# Shaping a minibinder against a DHHA1 domain protein

The target was a DHHA1 domain protein, possibly represented here by just one of its domains, and the binder was a 74-residue minibinder.

Target sequence: MTIHHLSHTDLDGYGAQVITNHYFKNVKFYNSNYGKEIDEKFDQILAQISDKSVAQTQSNLISEQNGNSQNASENRGEGEAAKNDEKALILITDLNLTVEQCEAYEKAIANKNAKILLLDHHQSGVECASKFSWYFLDSSRCSTKITHDFFAKIYGVDASLNHFSDVVNAVDIWLKEDVNFEMGKVGLGLVANAKEINKTMFEAENSRYLFYLIERAREFFDAGDDYVGLDEAIFGFKKDFFKEDKNDTLSNLISAFVVKKLSEEKDKFSIKYNDLNGILTYNIGNTSVIGNDFLVANPDIDFFIDVTSKKTLSFRANGKVDVSLMAKNLVGGGGHVNASGGLFAGFKDSFSYENVKAQITDLITKKTILQG

Starting binder sequence: MKFENFEEIREFLAILLAKVYKKYISFEDKDSEEAKKIKNLYKEVSELYFFVNTFDVDFEKAFKRAEKLVKELE

Predicted structure:
């Protein structure tokens, strides 16, 4: 059985996934903010799951040829799970859904070889919990603690997760008298401030990074109540994640990581301005360093644009293109020949890199004159 | 009691859940210690039912847990 675990992007959201990661090996992780992004992630999960009609047809053909699939299961004795297209579980934690979403998901899964389980604590889910047999709600615990308690019913308590679950619970449901509350606040900030890898651009890498940071923080949870020490150690954890062979500044380590990922996937991130080739990023962070390092490493690329949630465009070049003119033409901005910017007032923030790219491409098309 | 598959455990837990609910609503004082004990049993049966309704894993452990919950009702 493959588990597709979809959760929120806060400490409780990633915390529930840490629990799942400790209990199961065959898990895929997805993270979403509230609203329409959940639908996109659910559709992404569904695309990986076999239809029941295909699985049932294959099973019926095998049964007709071999007489009894039950006998075949007993005779094998080993896991041939890959051949039988085993049932998937869609596990949703720390995300509340609307009734309309629950209805759509139930309909969408009806012909899929999968089941849904939702574990949440948000009171707005009360109607869904009463209507849908897979929607579990308990507002007395955070989703991390609910998830641990559920798995413990069958697999027993994982004692290594008890304190972690209590720390996340204390901060998530705001138990300010709890001994774990201060440690929980540091953990909350650790996750909230972990912006070094952009989730929209680098989903898998971001998930791995957040798990890494939380697992490093758990060492402090288990070592006592030294929440000041954890706060002081966070910078070192971040550097350790990005460091390969040689130490460097965190800024340089992040830049090397991002440049590597962009260079490997140039086609995905490419844009054009007339006959010029560029790269488009979204909320990439230190555009001055990353943009320059990328253009130096990739001399076939003429310019670099980052767009932010605040509707800012930042332009970089490396001596071949005047991006001050590009900024002026596109958005009435300006700057220097190799570093410019402006405001794209019409920009609509998005959880989809492809939507962000489409908006910038449309802007460029409108502002660059073609005959006709 | 004896189960041969997960579907039988699920059916049993659904019946158990209904029995525990009926016992809970029969209390005049929902804040009594006995009513609180039954409310907690409802929570435990409900959580086990939600879990085994989606997972066909470790039949014997699921069976033993279901057995324990029946004894707590008595």
């Amino acid at each position: 059985m493959t588990i597709h675990h979809l959760s929120h992007t806060d400490l409780d959201g990633y915390g529930a996934q840490v629990i799942t990661n400790h209990y199961f090996k065959n898990v895929k992780f997805y993270n979403s903010n509230y609203g329409k992004e959940i639908d996109e992630k659910f559709d992404q999960i569904l695309a990986q799951i076999s239809d029941k009609s295909v699985a049932q047809t294959q099973s019926n053909l095998i049964s007709e040829q071999n007489g009894n699939s039950q006998n075949a299961s007993e005779n094998r004795g080993e896991g041939e799970a890959a051949k039988n297209d085993e049932k998937a579980l869609i596990l949703i934690t720390d995300l509340n859904l609307t009734v309309e979403q629950c209805e759509a998901y139930e309909k969408a899964i009806a012909n899929k070889n999968a089941k849904i389980l939702l574990l949440d604590h948000h009171q707005s889910g009360v109607e869904c919990a009463s209507k849908f047999s897979w929607y579990f709600l308990d507002s007395s615990r955070c989703s991390t603690k609910i998830t641990h308690d559920f798995f413990a019913k069958i697999y027993g308590v994982d004692a290594s997760l008890n304190h972690f679950s209590d720390v996340v619970n204390a901060v998530d449901i705001w138990l300010k008298e709890d001994v774990n509350f201060e440690m929980g606040k540091v953990g909350l900030g650790l996750v909230a401030n972990a912006k070094e890898i952009n989730k929209t651009m680098f989903e898998a890498e971001n998930s791995r990074y957040l798990f890494y940071l939380i697992e490093r923080a758990r060492e402090f949870f288990d070592a006592g109540d030294d929440y000041v020490g954890l706060d002081e150690a966070i910078f070192g954890f971040k550097k350790d994640f990005f460091k390969e062979d040689k130490n460097d500044t965190l800024s340089n380590l992040i830049s090397a990581f991002v440049v590597k990922k962009l260079s490997e996937e140039k086609d995905k991130f490419s844009i054009k301005y007339n006959d010029l080739n560029g790269i488009l990023t979204y909320n990439i962070g230190n555009t001055s360093v990353i943009g320059n390092d990328f253009l130096v490493a990739n001399p076939d690329i003429d310019f670099f644009i980052d767009v932010t949630s605040k509707k800012t465009l930042s332009f970089r070049a490396n001596g071949k293109v005047d991006v001050s003119l590009m900024a002026k033409n596109l958005v009435g901005g300006g700057g220097h020949v190799n570093a410019s910017g402006g405001l794209f007032a019409g920009f609509k923030d998005s959880f989809s890199y492809e939507n962000v790219k489409a908006q910038i491409t449309d802007l460029i098309t409108k502002k660059t004159i073609l005959q006709g | 009691m004896k189960f041969e598959n997960f579907e039988e455990i699920r059916e049993f837990l659904a019946i158990l859940l209904a029995k525990v609910y009926k016992k809970y609503i029969s209390f005049e004082d929902k804040d009594s210690e006995e009513a609180k004990k039954i409310k907690n049993l409802y929570k435990e049966v409900s959580e086990l039912y939600f879990f085994v309704n989606t997972f066909d894993v470790d039949f014997e452990k699921a069976f033993k847990r279901a057995e324990k919950l029946v004894k707590e009702l008595e």

The target site was largely hydrophobic. Its strands supplied L89, L117 and F136, a helix added F150, F151, I154 and Y155, and loops contributed M1, F24 and W134. The charged residues K115, D138, R141 and K153 lay among them.

The binder met this surface mainly through helix 2. There, E44 and E47 formed salt bridges with target K153, while F50, F51 and T54, joined by F55 in the following loop, covered the nonpolar side chains.

Every structure and binding outcome described here came from computation, and none from experiment. Each round was compared with the working design, meaning the best sequence up to that point.

## Round 1: E44->K + V57->I

Predicted affinity fell with E44->K + V57->I, and neither substitution was kept. Binder E44 had paired with target K153, while loop residue V57 had only grazed target M1 and Y155. The variant could not be placed reliably on the target, so its contacts were unknown. Turning a salt bridge into a pair of positive charges was a plausible cause, although the isoleucine could also have contributed.

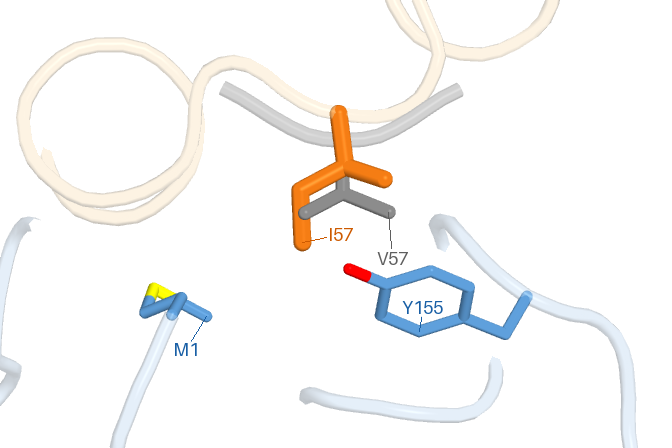
V57->I is shown near target M1 and Y155, with the old side chain gray, the new one orange and target residues blue. Dashes in these pictures mark polar contacts in a single prediction; the text follows the consensus of the predictions, so the two can differ.

## Round 2: F50->L

With F50->L, predicted affinity rose, and the variant became the working design. In helix 2, the phenylalanine had lain against target S133, W134, Y135, F136 and F150. Leucine kept F136 and F150, gave up the others and reached L117.

Neighboring contacts shifted too. Binder F55 gained target F150, and binder D58 hydrogen-bonded to target Y155, while binder E47 lost its packing on F150 and K153 and its proximity to the like-charged D138. The smaller, still hydrophobic side chain probably let the helix settle more comfortably.

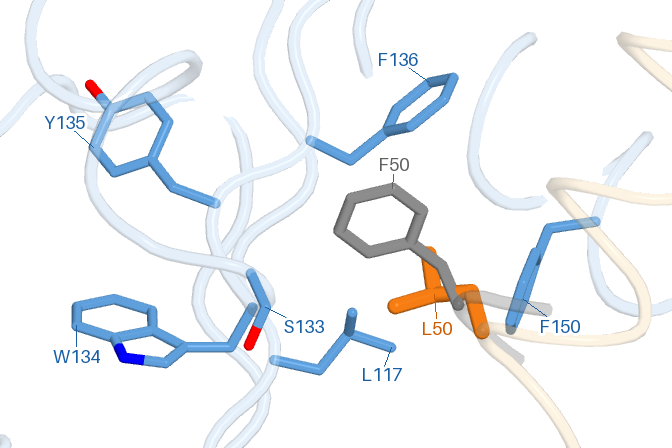
F50->L is shown with target L117, S133, W134, Y135, F136 and F150.

## Round 3: E47->I + N53->S

The pair E47->I + N53->S lowered predicted affinity and was dropped. Both positions lay in helix 2. Isoleucine traded the salt bridge to target K153 for packing against F136, F150 and K153, and serine preserved the backbone hydrogen bond between position 53 and target K115. Binder E44 also came near target D149, a like charge. Losing a polar partner for K153 may have mattered, but the substitutions were not tested separately.

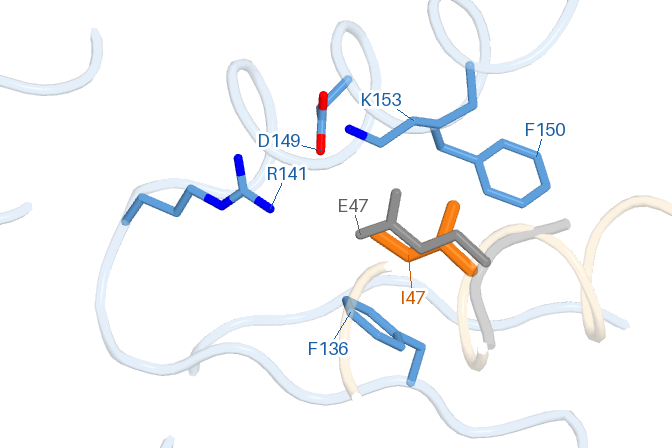
E47->I is shown with target F136, R141, D149, F150 and K153.

## Round 4: E47->R + L50->G

Predicted affinity fell sharply after E47->R + L50->G, so the working design stood. No dependable binding arrangement emerged. Arginine put a positive charge where glutamate had paired with target K153. Glycine removed the side chain that had covered target L117, F136 and F150, and it also tends to destabilize helices. Either could have accounted for the loss.

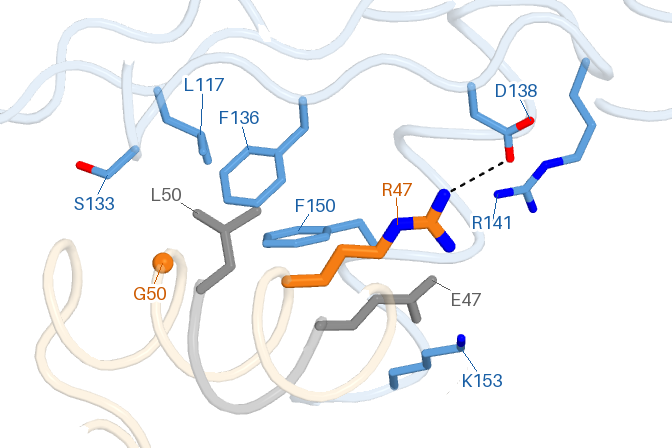
E47->R + L50->G is shown with target L117, S133, F136, D138, R141, F150 and K153.

## Round 5: T54->F

On its own, T54->F made predicted affinity fall, and threonine was retained. Near the end of helix 2, T54 had rested on target L89 and L117. Phenylalanine kept those neighbors and added K115, I116 and W134. Touching more of the target did not make a better interface, perhaps because the ring was too bulky for the helix to sit well.

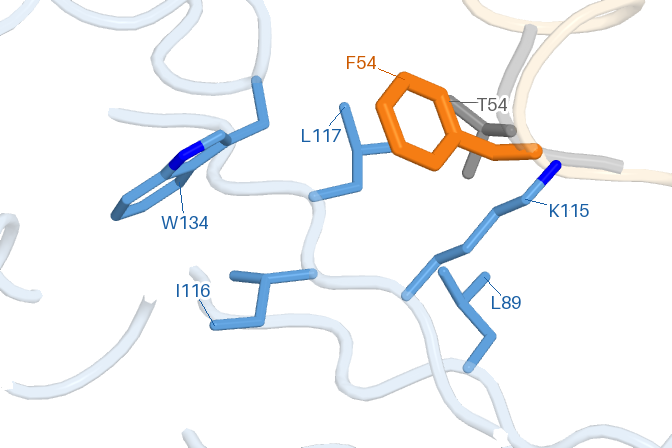
T54->F is shown with target L89, K115, I116, L117 and W134.

## Round 6: R10->G + L50->E

A steep fall in predicted affinity followed R10->G + L50->E, and both were discarded. Binder R10, in helix 1, had sat near the like-charged target K115, and L50 had occupied the hydrophobic patch of L117, F136 and F150. The variant had no trustworthy placement. Burying a carboxylate in that patch would be costly and probably outweighed any relief of repulsion, though glycine may also have weakened helix 1.

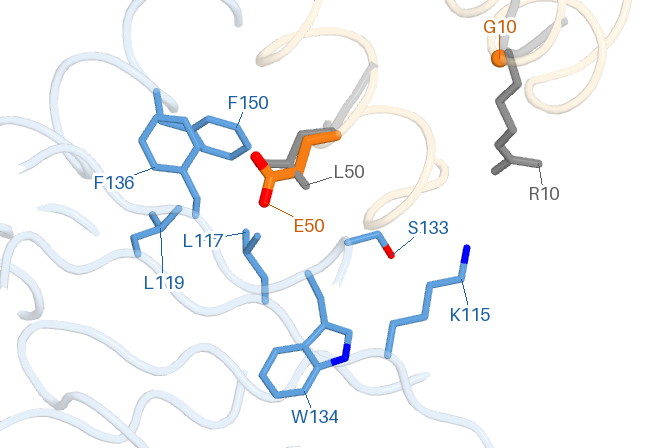
R10->G + L50->E is shown with the variant laid onto the earlier design's pose, beside target K115, L117, L119, S133, W134, F136 and F150.

## Round 7: E47->S + L48->F + R65->Y

Predicted affinity rose with E47->S + L48->F + R65->Y, and all were carried forward. Serine replaced the salt bridge to target K153 with a hydrogen bond and packed against F136 and F150. Next door, phenylalanine rested on target I154, which leucine had hardly reached. In helix 3, tyrosine kept the arginine's packing on K153 and I154 without placing a positive charge beside the lysine.

Binder K43 also gained contact with target D138 and a hydrogen bond to S140. Closer packing and less repulsion could both have helped, but no single substitution could be credited.

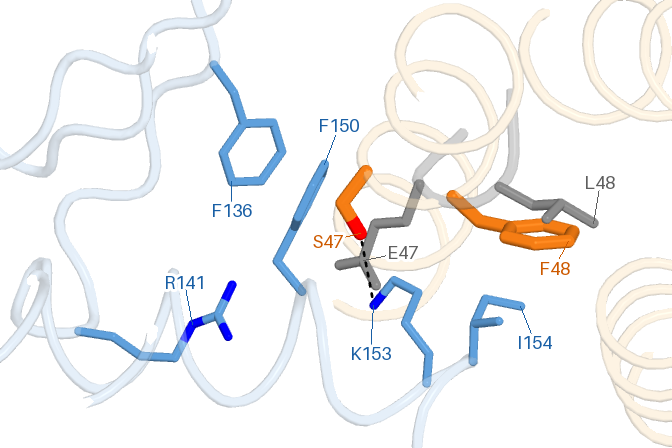
E47->S + L48->F is shown with target F136, R141, F150, K153 and I154.

## Round 8: S46->K + F51->L

S46->K + F51->L brought a large rise in predicted affinity and gave the new working design. Both sat in helix 2. Serine had only brushed target F136, whereas lysine, with its long aliphatic stem, packed against it. Leucine held on to target F150 and I154 but released the phenylalanine's contacts with F151 and Y155. Binder K43 gained F136 and lost its hydrogen bond to S140.

As at position 50, a leucine may have fitted better than a ring, although its effect could not be separated from that of the lysine.

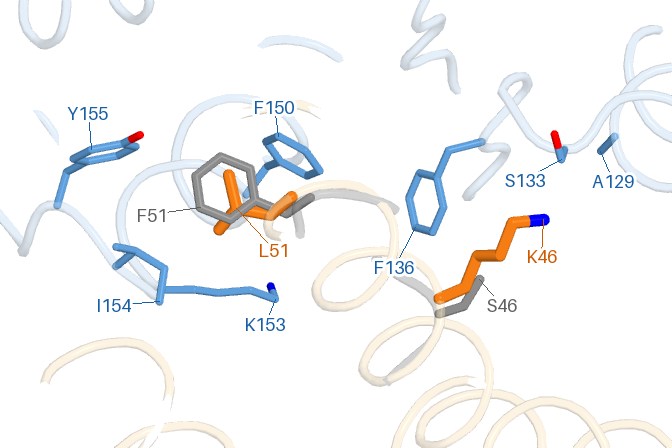
S46->K + F51->L is shown with target A129, S133, F136, F150, K153, I154 and Y155.

## Round 9: E44->G

Predicted affinity fell when E44->G was made alone, so glutamate stayed. The salt bridge to target K153 disappeared, leaving glycine only marginally in contact with it. The result suggested that E44 helped through charge pairing, support of helix 2, or both.

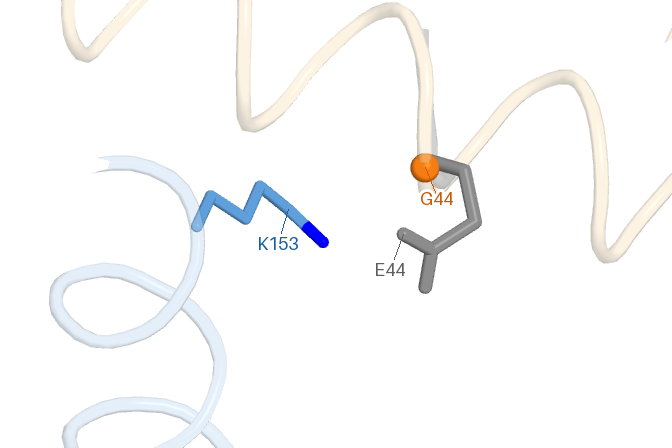
E44->G is shown beside target K153.

## Round 10: E44->P + A62->L

The combination E44->P + A62->L sent predicted affinity far down and was rejected. Binder A62, in helix 3, had made only glancing contact with target I154, and the variant's position on the target was too uncertain to read. Proline removed the acidic partner of target K153 and probably distorted helix 2. Crowding by the larger leucine was also possible.

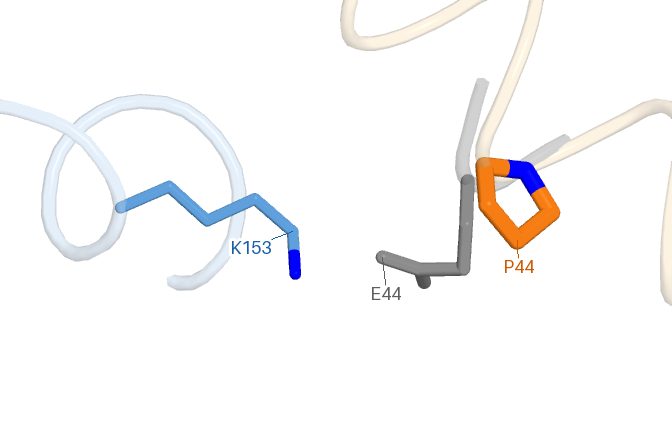
E44->P is shown beside target K153.

## Round 11: S47->I + V57->F + K61->F

Predicted affinity fell heavily with S47->I + V57->F + K61->F, and none was adopted. Isoleucine packed on target F136, F150 and K153 but could not keep the serine's hydrogen bond. Binder V57 in the loop and K61 in helix 3 had both rested on target I154. Their replacements made only faint contact, F57 with I154 and F61 with K153, and binder Y65 lost its packing on K153.

Binder K46 gained hydrogen bonds to the backbone of target A129 and Y135, but these evidently did not compensate. The added bulk seemed to loosen the fit around K153 and I154.

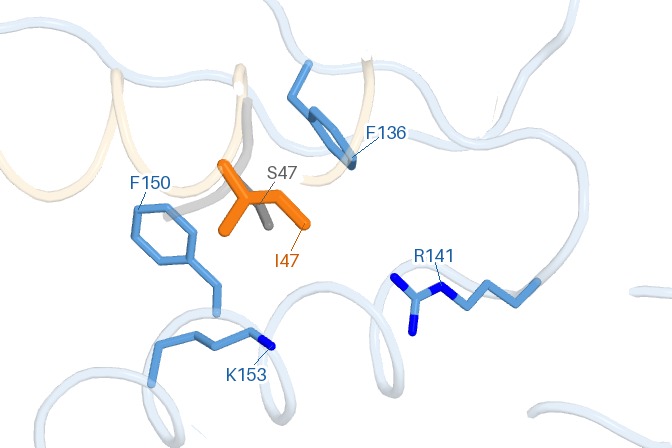
S47->I is shown with target F136, R141, F150 and K153.

## Round 12: K43->L + S47->G

K43->L + S47->G left predicted affinity about level, and the working design was unchanged. In helix 2, leucine maintained the lysine's packing on target F136 and D138 but gave up its salt bridge to D138. Glycine lost the hydrogen bond to target K153 and scarcely reached F136 or F150. Either these interactions mattered little, or a gain at one position offset a loss at the other.

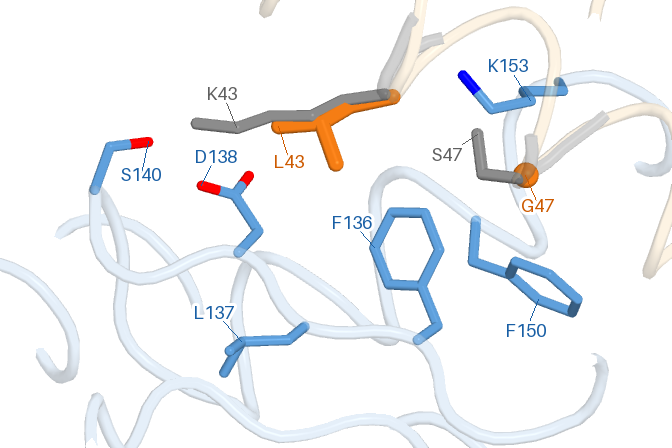
K43->L + S47->G is shown with target F136, L137, D138, S140, F150 and K153.

## Round 13: F6->I + K43->L

Predicted affinity rose with F6->I + K43->L, and both were kept. Position 6, in helix 1, had no persistent target contact before or after. L43 again packed on target F136 and D138 without the salt bridge, and binder K46 hydrogen-bonded to the backbone of target A129 and Y135.

Together with round 12, this suggested that leucine was useful at 43 and that glycine at 47 had masked the benefit. An indirect effect of I6 on the binder's fold remained possible.

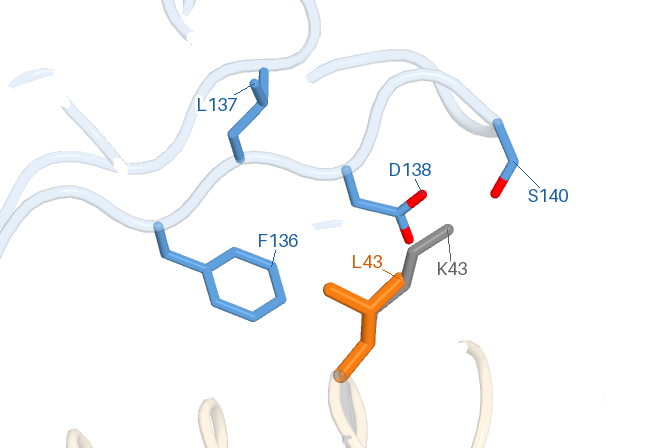
K43->L is shown with target F136, L137, D138 and S140.

## The final design

The round 13 variant was the best overall, with a confidently modelled interface and predicted affinity far above that of the start. It carried F6->I + K43->L + S46->K + E47->S + L48->F + F50->L + F51->L + R65->Y.

Final binder sequence: MKFENIEEIREFLAILLAKVYKKYISFEDKDSEEAKKIKNLYLEVKSFYLLVNTFDVDFEKAFKYAEKLVKELE

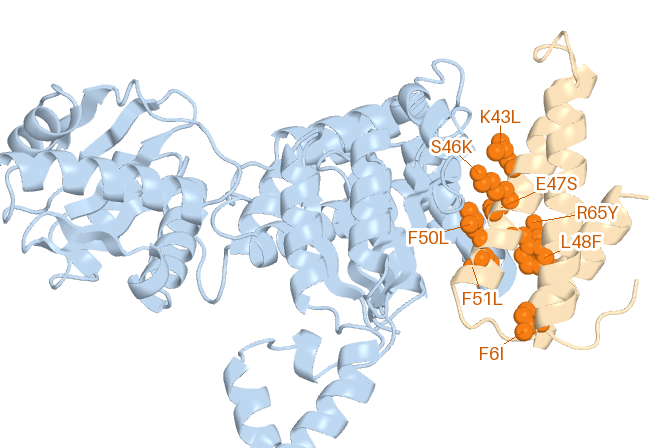
The whole final complex is shown with the target pale blue, the binder pale orange and side chains that differ from the start as orange spheres.

## What this target wants from a binder

The predictions favored a helix presenting moderately sized hydrophobic side chains. Binder L50 covered target L117, F136 and F150, and L51 covered F150, K153 and I154. A compact T54 suited target L89 and L117, while F55, never varied, spanned M1, F24, L89, F150 and F151.

Around target F136, the favored combination was leucine at binder position 43, a lysine at 46 able to reach the target backbone, and a small polar serine at 47 that hydrogen-bonded to K153. Binder F48, V57, K61 and Y65 enclosed target K153 and I154. Glutamate was preferred at 44, although its salt bridge was not among the final modelled contacts.

The clearest choices to avoid, because each was tested alone, were phenylalanine at 50 or 54 and glycine at 44. Combined substitutions also argued against positive charge at 44 or 47, proline at 44, isoleucine at 47, glycine or glutamate at 50, and rings at 57 and 61. Overall, the predictions favored side chains that fitted the surface over those that simply touched more of it.